# An antibody Fv against a Caulobacter plasmid stabilization protein

The starting design is an antibody Fv directed at a plasmid stabilization protein from Caulobacter.

Target: MRRIRFSRRAKLDLIGIGDWIAKDRPCAARRFVEALVERTAGLSDNPELGPARPIYGAGIRGLSFPPYIILYRFSDLDVFIERVIHGARLPKNIR

Starting design: VH: QVQLQESGPGLVAPSQSLSITCTVSGFSLTSSDINWVRQPPGKGLEWLGMIWSDGDTDYNSALKSRLSISKDNSKSQVFLKMNSLHTDDTARYYCARDDFGSAGYWGQGTTLTVSS VL: DIVLTQSPASLSASVGETVTITCRASGNIEGFFAWYQQKQGKSPQLLVYSASNLYDGVPSRFSGSGSGTQYSLKINSLQPEDFGSYYCQHNLYIPRTFGGGTKLEIK

Binder residues carry the prefix H: (heavy chain) or L: (light chain), and target residues carry none. Numbering runs sequentially along each chain. All structures and effects described here are computed, and none has been checked by experiment.

The heavy chain rests against a target helix, with H:S31 on K23, H:D33 and H:S53 on W20, and H:R97 paired with D24. H:F100 lies against I21, R25 and F32, while H:D99 and L:D56 form salt bridges with R25. H:W52 covers H86, A88 and R89, beside H:D54 and H:D56, which both pair with R89. In the light chain, L:F32 spreads over S64, P66, P67, I69 and G87, L:S50 hydrogen-bonds to the P66 backbone, and L:E30 pairs with R53. Each mutant is built on and compared with the working design, the best so far.

1. With H:S32F/L:F32L/L:D56W, predicted affinity falls sharply. No reliable binding mode emerges. Leucine may cover the P66–P67 patch less well than the ring of L:F32, and tryptophan cannot keep the salt bridge to R25.

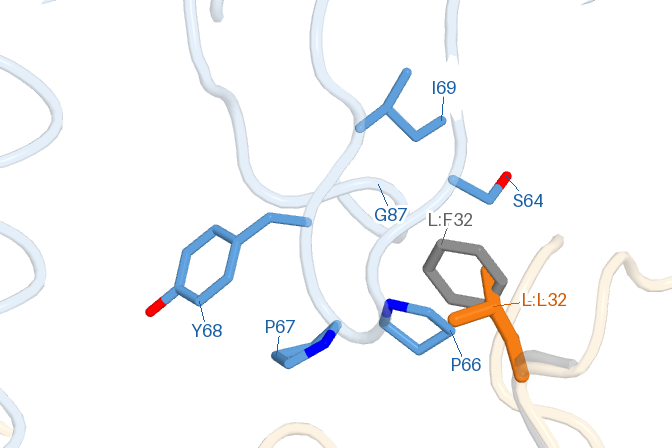
L:F32L overlaid on the earlier pose near P66, P67 and G87, with the old side chain gray, the new one orange and target residues blue. Here and below, any dashes link polar atoms that lie close in one sampled model; the description keeps to bonds found in a majority of the models.

2. H:S53Y/H:D99Q/L:D56E raises predicted affinity and becomes the working design. Tyrosine offers W20 a broader surface than serine did. At R25, H:Q99 substitutes a hydrogen bond for a salt bridge, L:E56 keeps the ion pair, and L:Y55 adds a hydrogen bond. Which replacement matters most is unresolved.

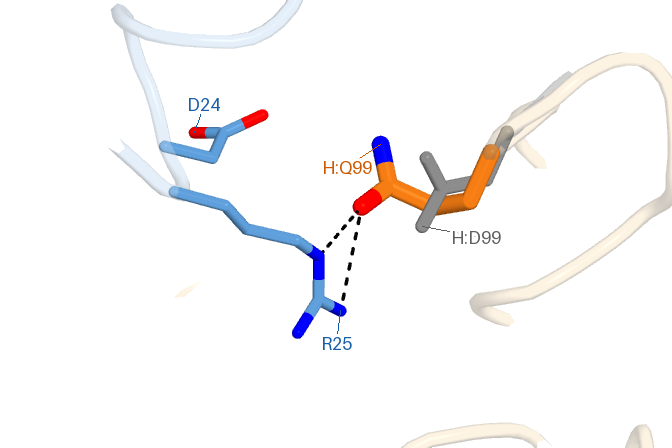
H:D99Q beside D24 and R25.

3. Predicted affinity drops steeply for H:S32E/L:G31D/L:Y55I. The complex cannot be placed with confidence. Two acids replace small residues that only graze W20 and P66, and isoleucine lacks the hydroxyl that L:Y55 offers R25.

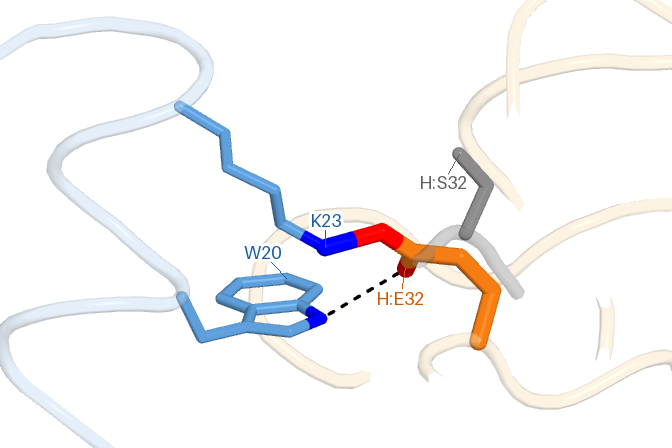
H:S32E with W20 and K23.

4. H:S31D/H:I34V/H:Y53S brings a large fall in predicted affinity. H:D31 gains a salt bridge to K23, and position H:34 stays out of steady contact. Serine still touches W20, but losing the tyrosine ring may outweigh the new ion pair.

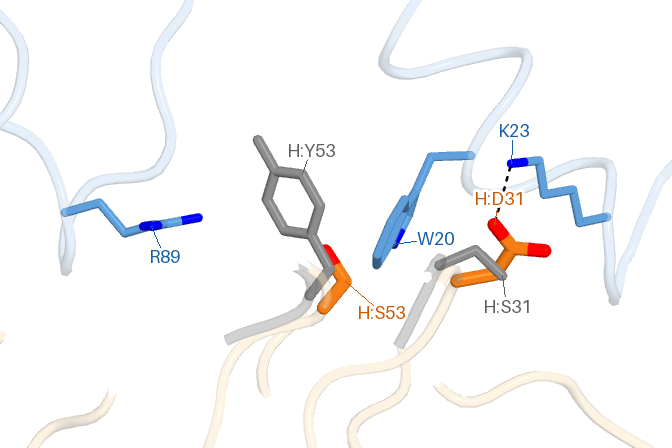
H:S31D and H:Y53S with W20, K23 and R89.

5. In H:G101H/L:G31D/L:S50Y, predicted affinity falls a long way. The model finds no dependable pose. All three replacements enlarge small residues around P66 and P67, which suggests crowding, and tyrosine is unlikely to reproduce the short hydrogen bond from L:S50 to the backbone.

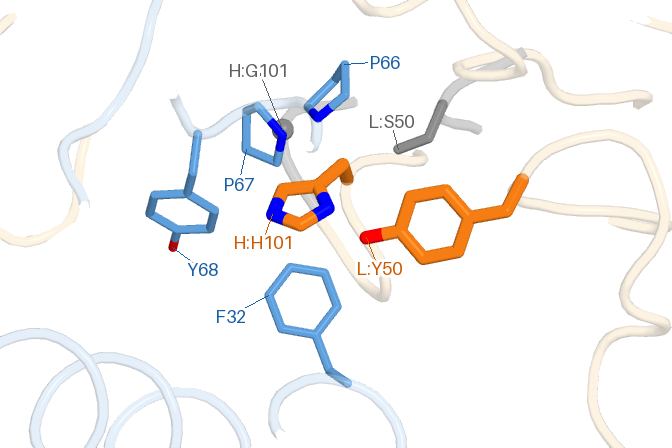
H:G101H and L:S50Y around P66, P67 and Y68.

6. H:S31T/L:G31S/L:L92G lowers predicted affinity greatly. H:T31 still lies on K23, and the two light-chain positions remain marginal at the interface. The contacts do not explain the loss.

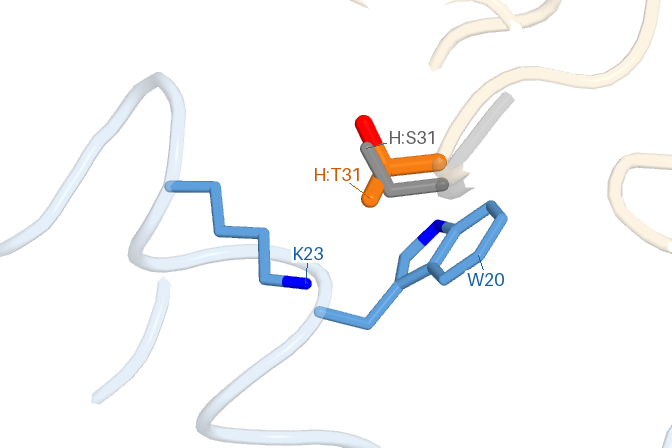
H:S31T next to W20 and K23.

7. For H:Y53V/H:R97Y/H:F100D, predicted affinity is far lower. The binding mode becomes uncertain. The mutant removes the ring on W20 and the charged partner of D24, and it puts a carboxylate where H:F100 meets nonpolar I21 and F32, probably a costly place to bury charge.

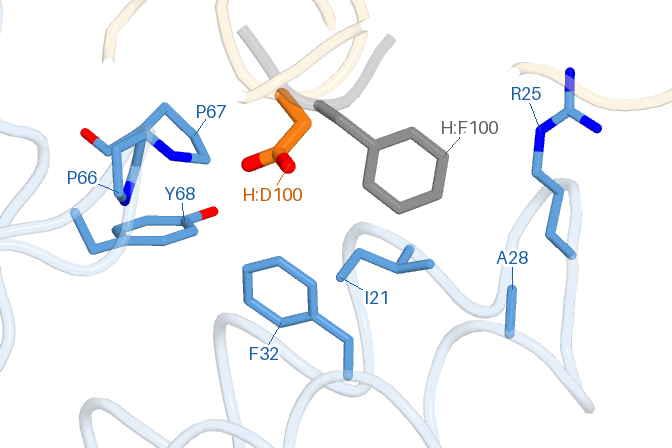
H:F100D superimposed on the earlier pose, with I21, R25 and F32.

8. A steep fall in predicted affinity follows H:S31D/H:Q99D/L:E56D. No trustworthy pose is found, although each aspartate would have K23 or R25 nearby. Two replacements undo changes from mutant 2, hinting that charge complementarity alone is insufficient here.

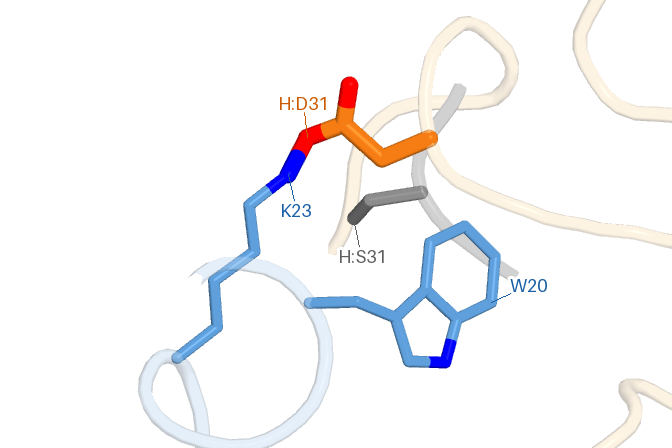
H:S31D near W20 and K23.

9. Predicted affinity falls with H:W52F/H:D56R/H:Q99D. The smaller ring at H:52 loses H86. R89 gives up its salt bridges to H:D54 and H:D56, though it gains one to H:D33. H:D99 pairs with R25 but lies close to the like-charged D24, which may offset that attraction.

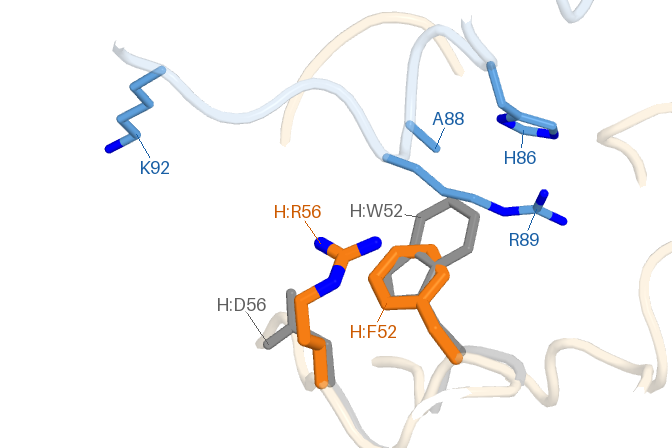
H:W52F and H:D56R with H86, A88, R89 and K92.

10. With H:S31D/H:D58Q/H:D98S, predicted affinity rises, and this mutant is carried forward. H:D31 adds a salt bridge to its packing on K23. H:Q58 hydrogen-bonds to the A88 backbone, where aspartate made no lasting contact, while H:S98 has no steady partner. Since H:S31D also appears in mutants 4 and 8, its value evidently depends on, or is outweighed by, the accompanying replacements.

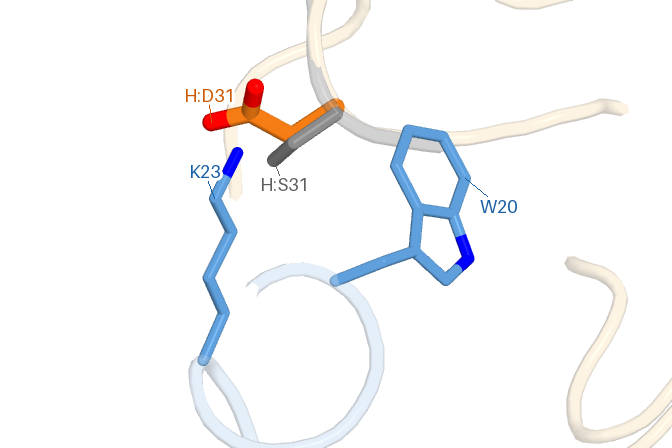
H:S31D alongside W20 and K23.

11. H:Y53S/H:Q99D/L:N91Y sends predicted affinity sharply down. L:Y91 gains packing on P66 and P67, but L:F32 leaves G87. H:D99 pairs with R25 in place of the hydrogen bond that glutamine now makes to D24. As in mutant 4, the loss coincides with a smaller side chain against W20.

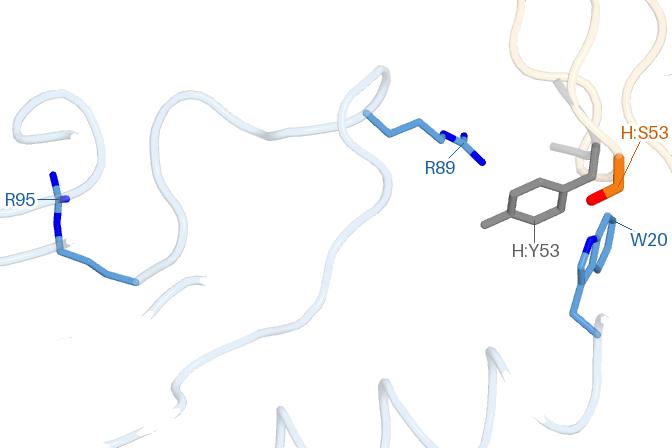
H:Y53S with W20, R89 and R95.

12. Predicted affinity falls heavily for H:S32R/H:R97N/L:S50V. The model cannot settle on a pose. Asparagine cannot form a salt bridge with D24, valine has no hydroxyl for the P66 backbone, and arginine may be too bulky beside W20.

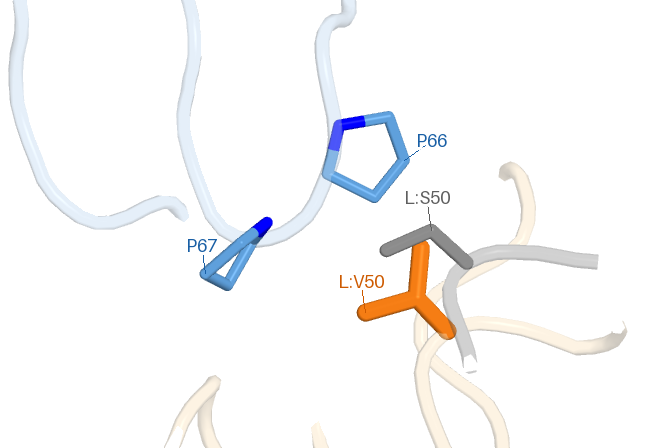
L:S50V beside P66 and P67.

13. H:Y53F/L:F32Y/L:L92G causes a large drop in predicted affinity. The docking is unreliable even though both aromatic rings are retained. Removing a hydroxyl near W20, adding one at the proline patch, or losing the leucine near G87 could each contribute.

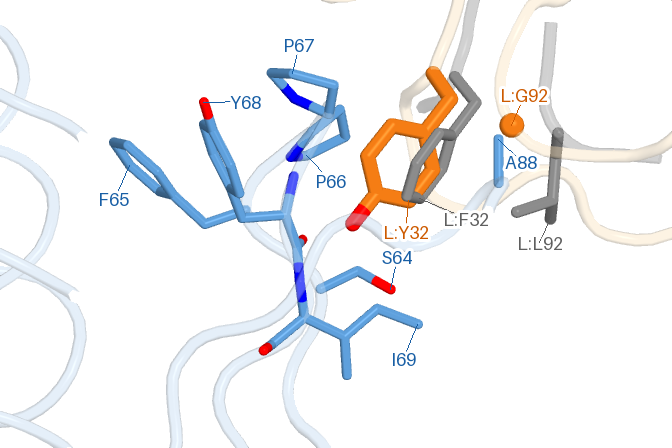
L:F32Y and L:L92G laid onto the earlier pose, with P66, P67, I69 and A88.

14. Predicted affinity rises for H:F100M/L:G31D/L:Y55R, the new working design. Flexible, nonpolar methionine keeps I21 and F32 but releases R25, which also loses L:Y55, L:E56 and H:Y105 as partners. L:D31 only brushes P66. Meanwhile L:L92 settles on G87 and L:I94 on L90, so better packing on that loop may repay the losses at R25.

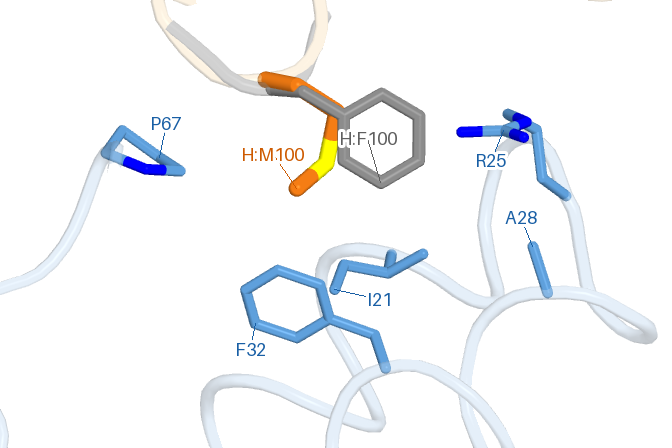
H:F100M among I21, R25 and F32.

15. With H:D31E/H:D56E/H:G101S, predicted affinity is much reduced. The longer acids preserve the salt bridges to K23 and R89, and H:S101 presses on P67. However, L:L92 and L:I94 lose their packing on G87 and L90, perhaps because the added bulk shifts the Fv.

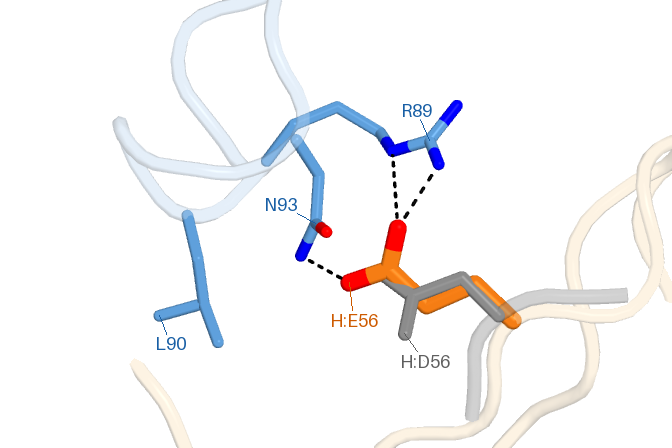
H:D56E with R89, L90 and N93.

16. H:D33S/L:F32I/L:S50T makes predicted affinity fall sharply. No convincing pose remains. H:D33 only skims W20, but the other two replacements put branched side chains against P66, where a flat ring and a small serine probably fit better.

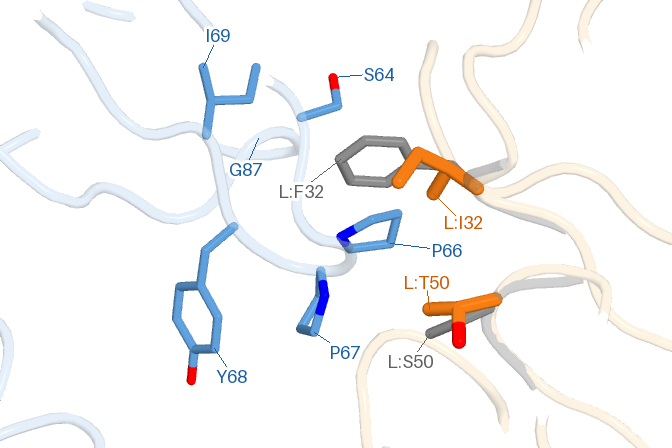
L:F32I and L:S50T overlaid on the earlier pose, with S64, P66, P67 and G87.

17. For L:E56D/L:N91Y/L:R96F, predicted affinity falls steeply. Position L:56 has no steady contact either way, and L:Y91 only grazes P66 and A88. L:F96 packs on A88 and H:Q99 gains W20, but L:F32, L:L92 and L:I94 lose their hold on G87 and L90. The new rings may displace this loop packing.

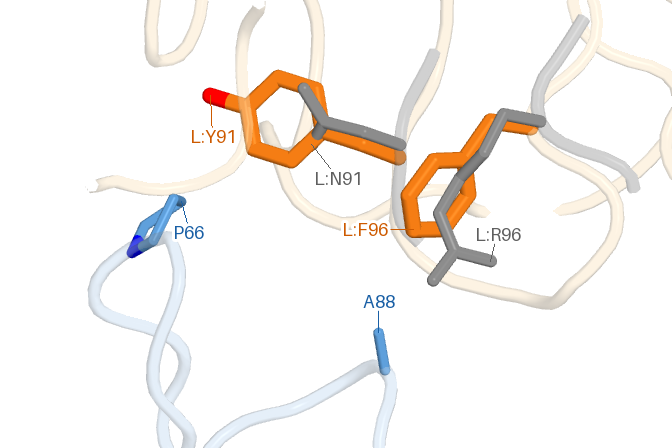
L:N91Y and L:R96F with P66 and A88.

The best design is mutant 14, with a confidently modelled interface and predicted affinity far above that of the start. It carries H:S31D/H:S53Y/H:D58Q/H:D98S/H:D99Q/H:F100M and L:G31D/L:Y55R/L:D56E.

Final design: VH: QVQLQESGPGLVAPSQSLSITCTVSGFSLTDSDINWVRQPPGKGLEWLGMIWYDGDTQYNSALKSRLSISKDNSKSQVFLKMNSLHTDDTARYYCARSQMGSAGYWGQGTTLTVSS VL: DIVLTQSPASLSASVGETVTITCRASGNIEDFFAWYQQKQGKSPQLLVYSASNLREGVPSRFSGSGSGTQYSLKINSLQPEDFGSYYCQHNLYIPRTFGGGTKLEIK

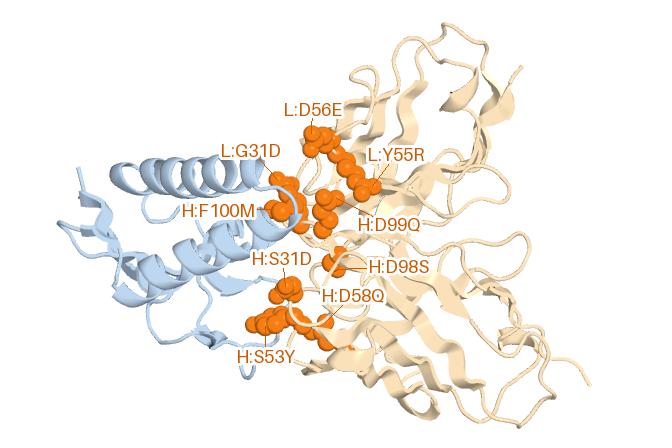
The final complex, with the target pale blue, the binder pale orange and side chains that differ from the start as orange spheres.

Because the replacements come in groups, preferences at single positions are inferences. On the target helix, the predictions favor tyrosine at H:53, which packs on W20 and in the final design hydrogen-bonds to R95. They also favor aspartate at H:31 for K23, arginine at H:97 for D24, and a nonpolar residue at H:100 for I21 and F32. Neutral glutamine suits H:99, whereas salt bridges to R25 appear dispensable.

Along the H86–N93 stretch, the favored arrangement is tryptophan at H:52, aspartates at H:54 and H:56 for R89, glutamine at H:58 for the A88 backbone, and aliphatic L:L92 and L:I94 on G87 and L90. The proline patch is best served by phenylalanine at L:32 and serine at L:50, with L:E30 reaching R53 and S64 nearby.

The predictions argue against enlarging H:S32, H:G101, L:S50 or L:N91, putting an acid at H:100, or adding contacts at the expense of the packing on G87 and L90.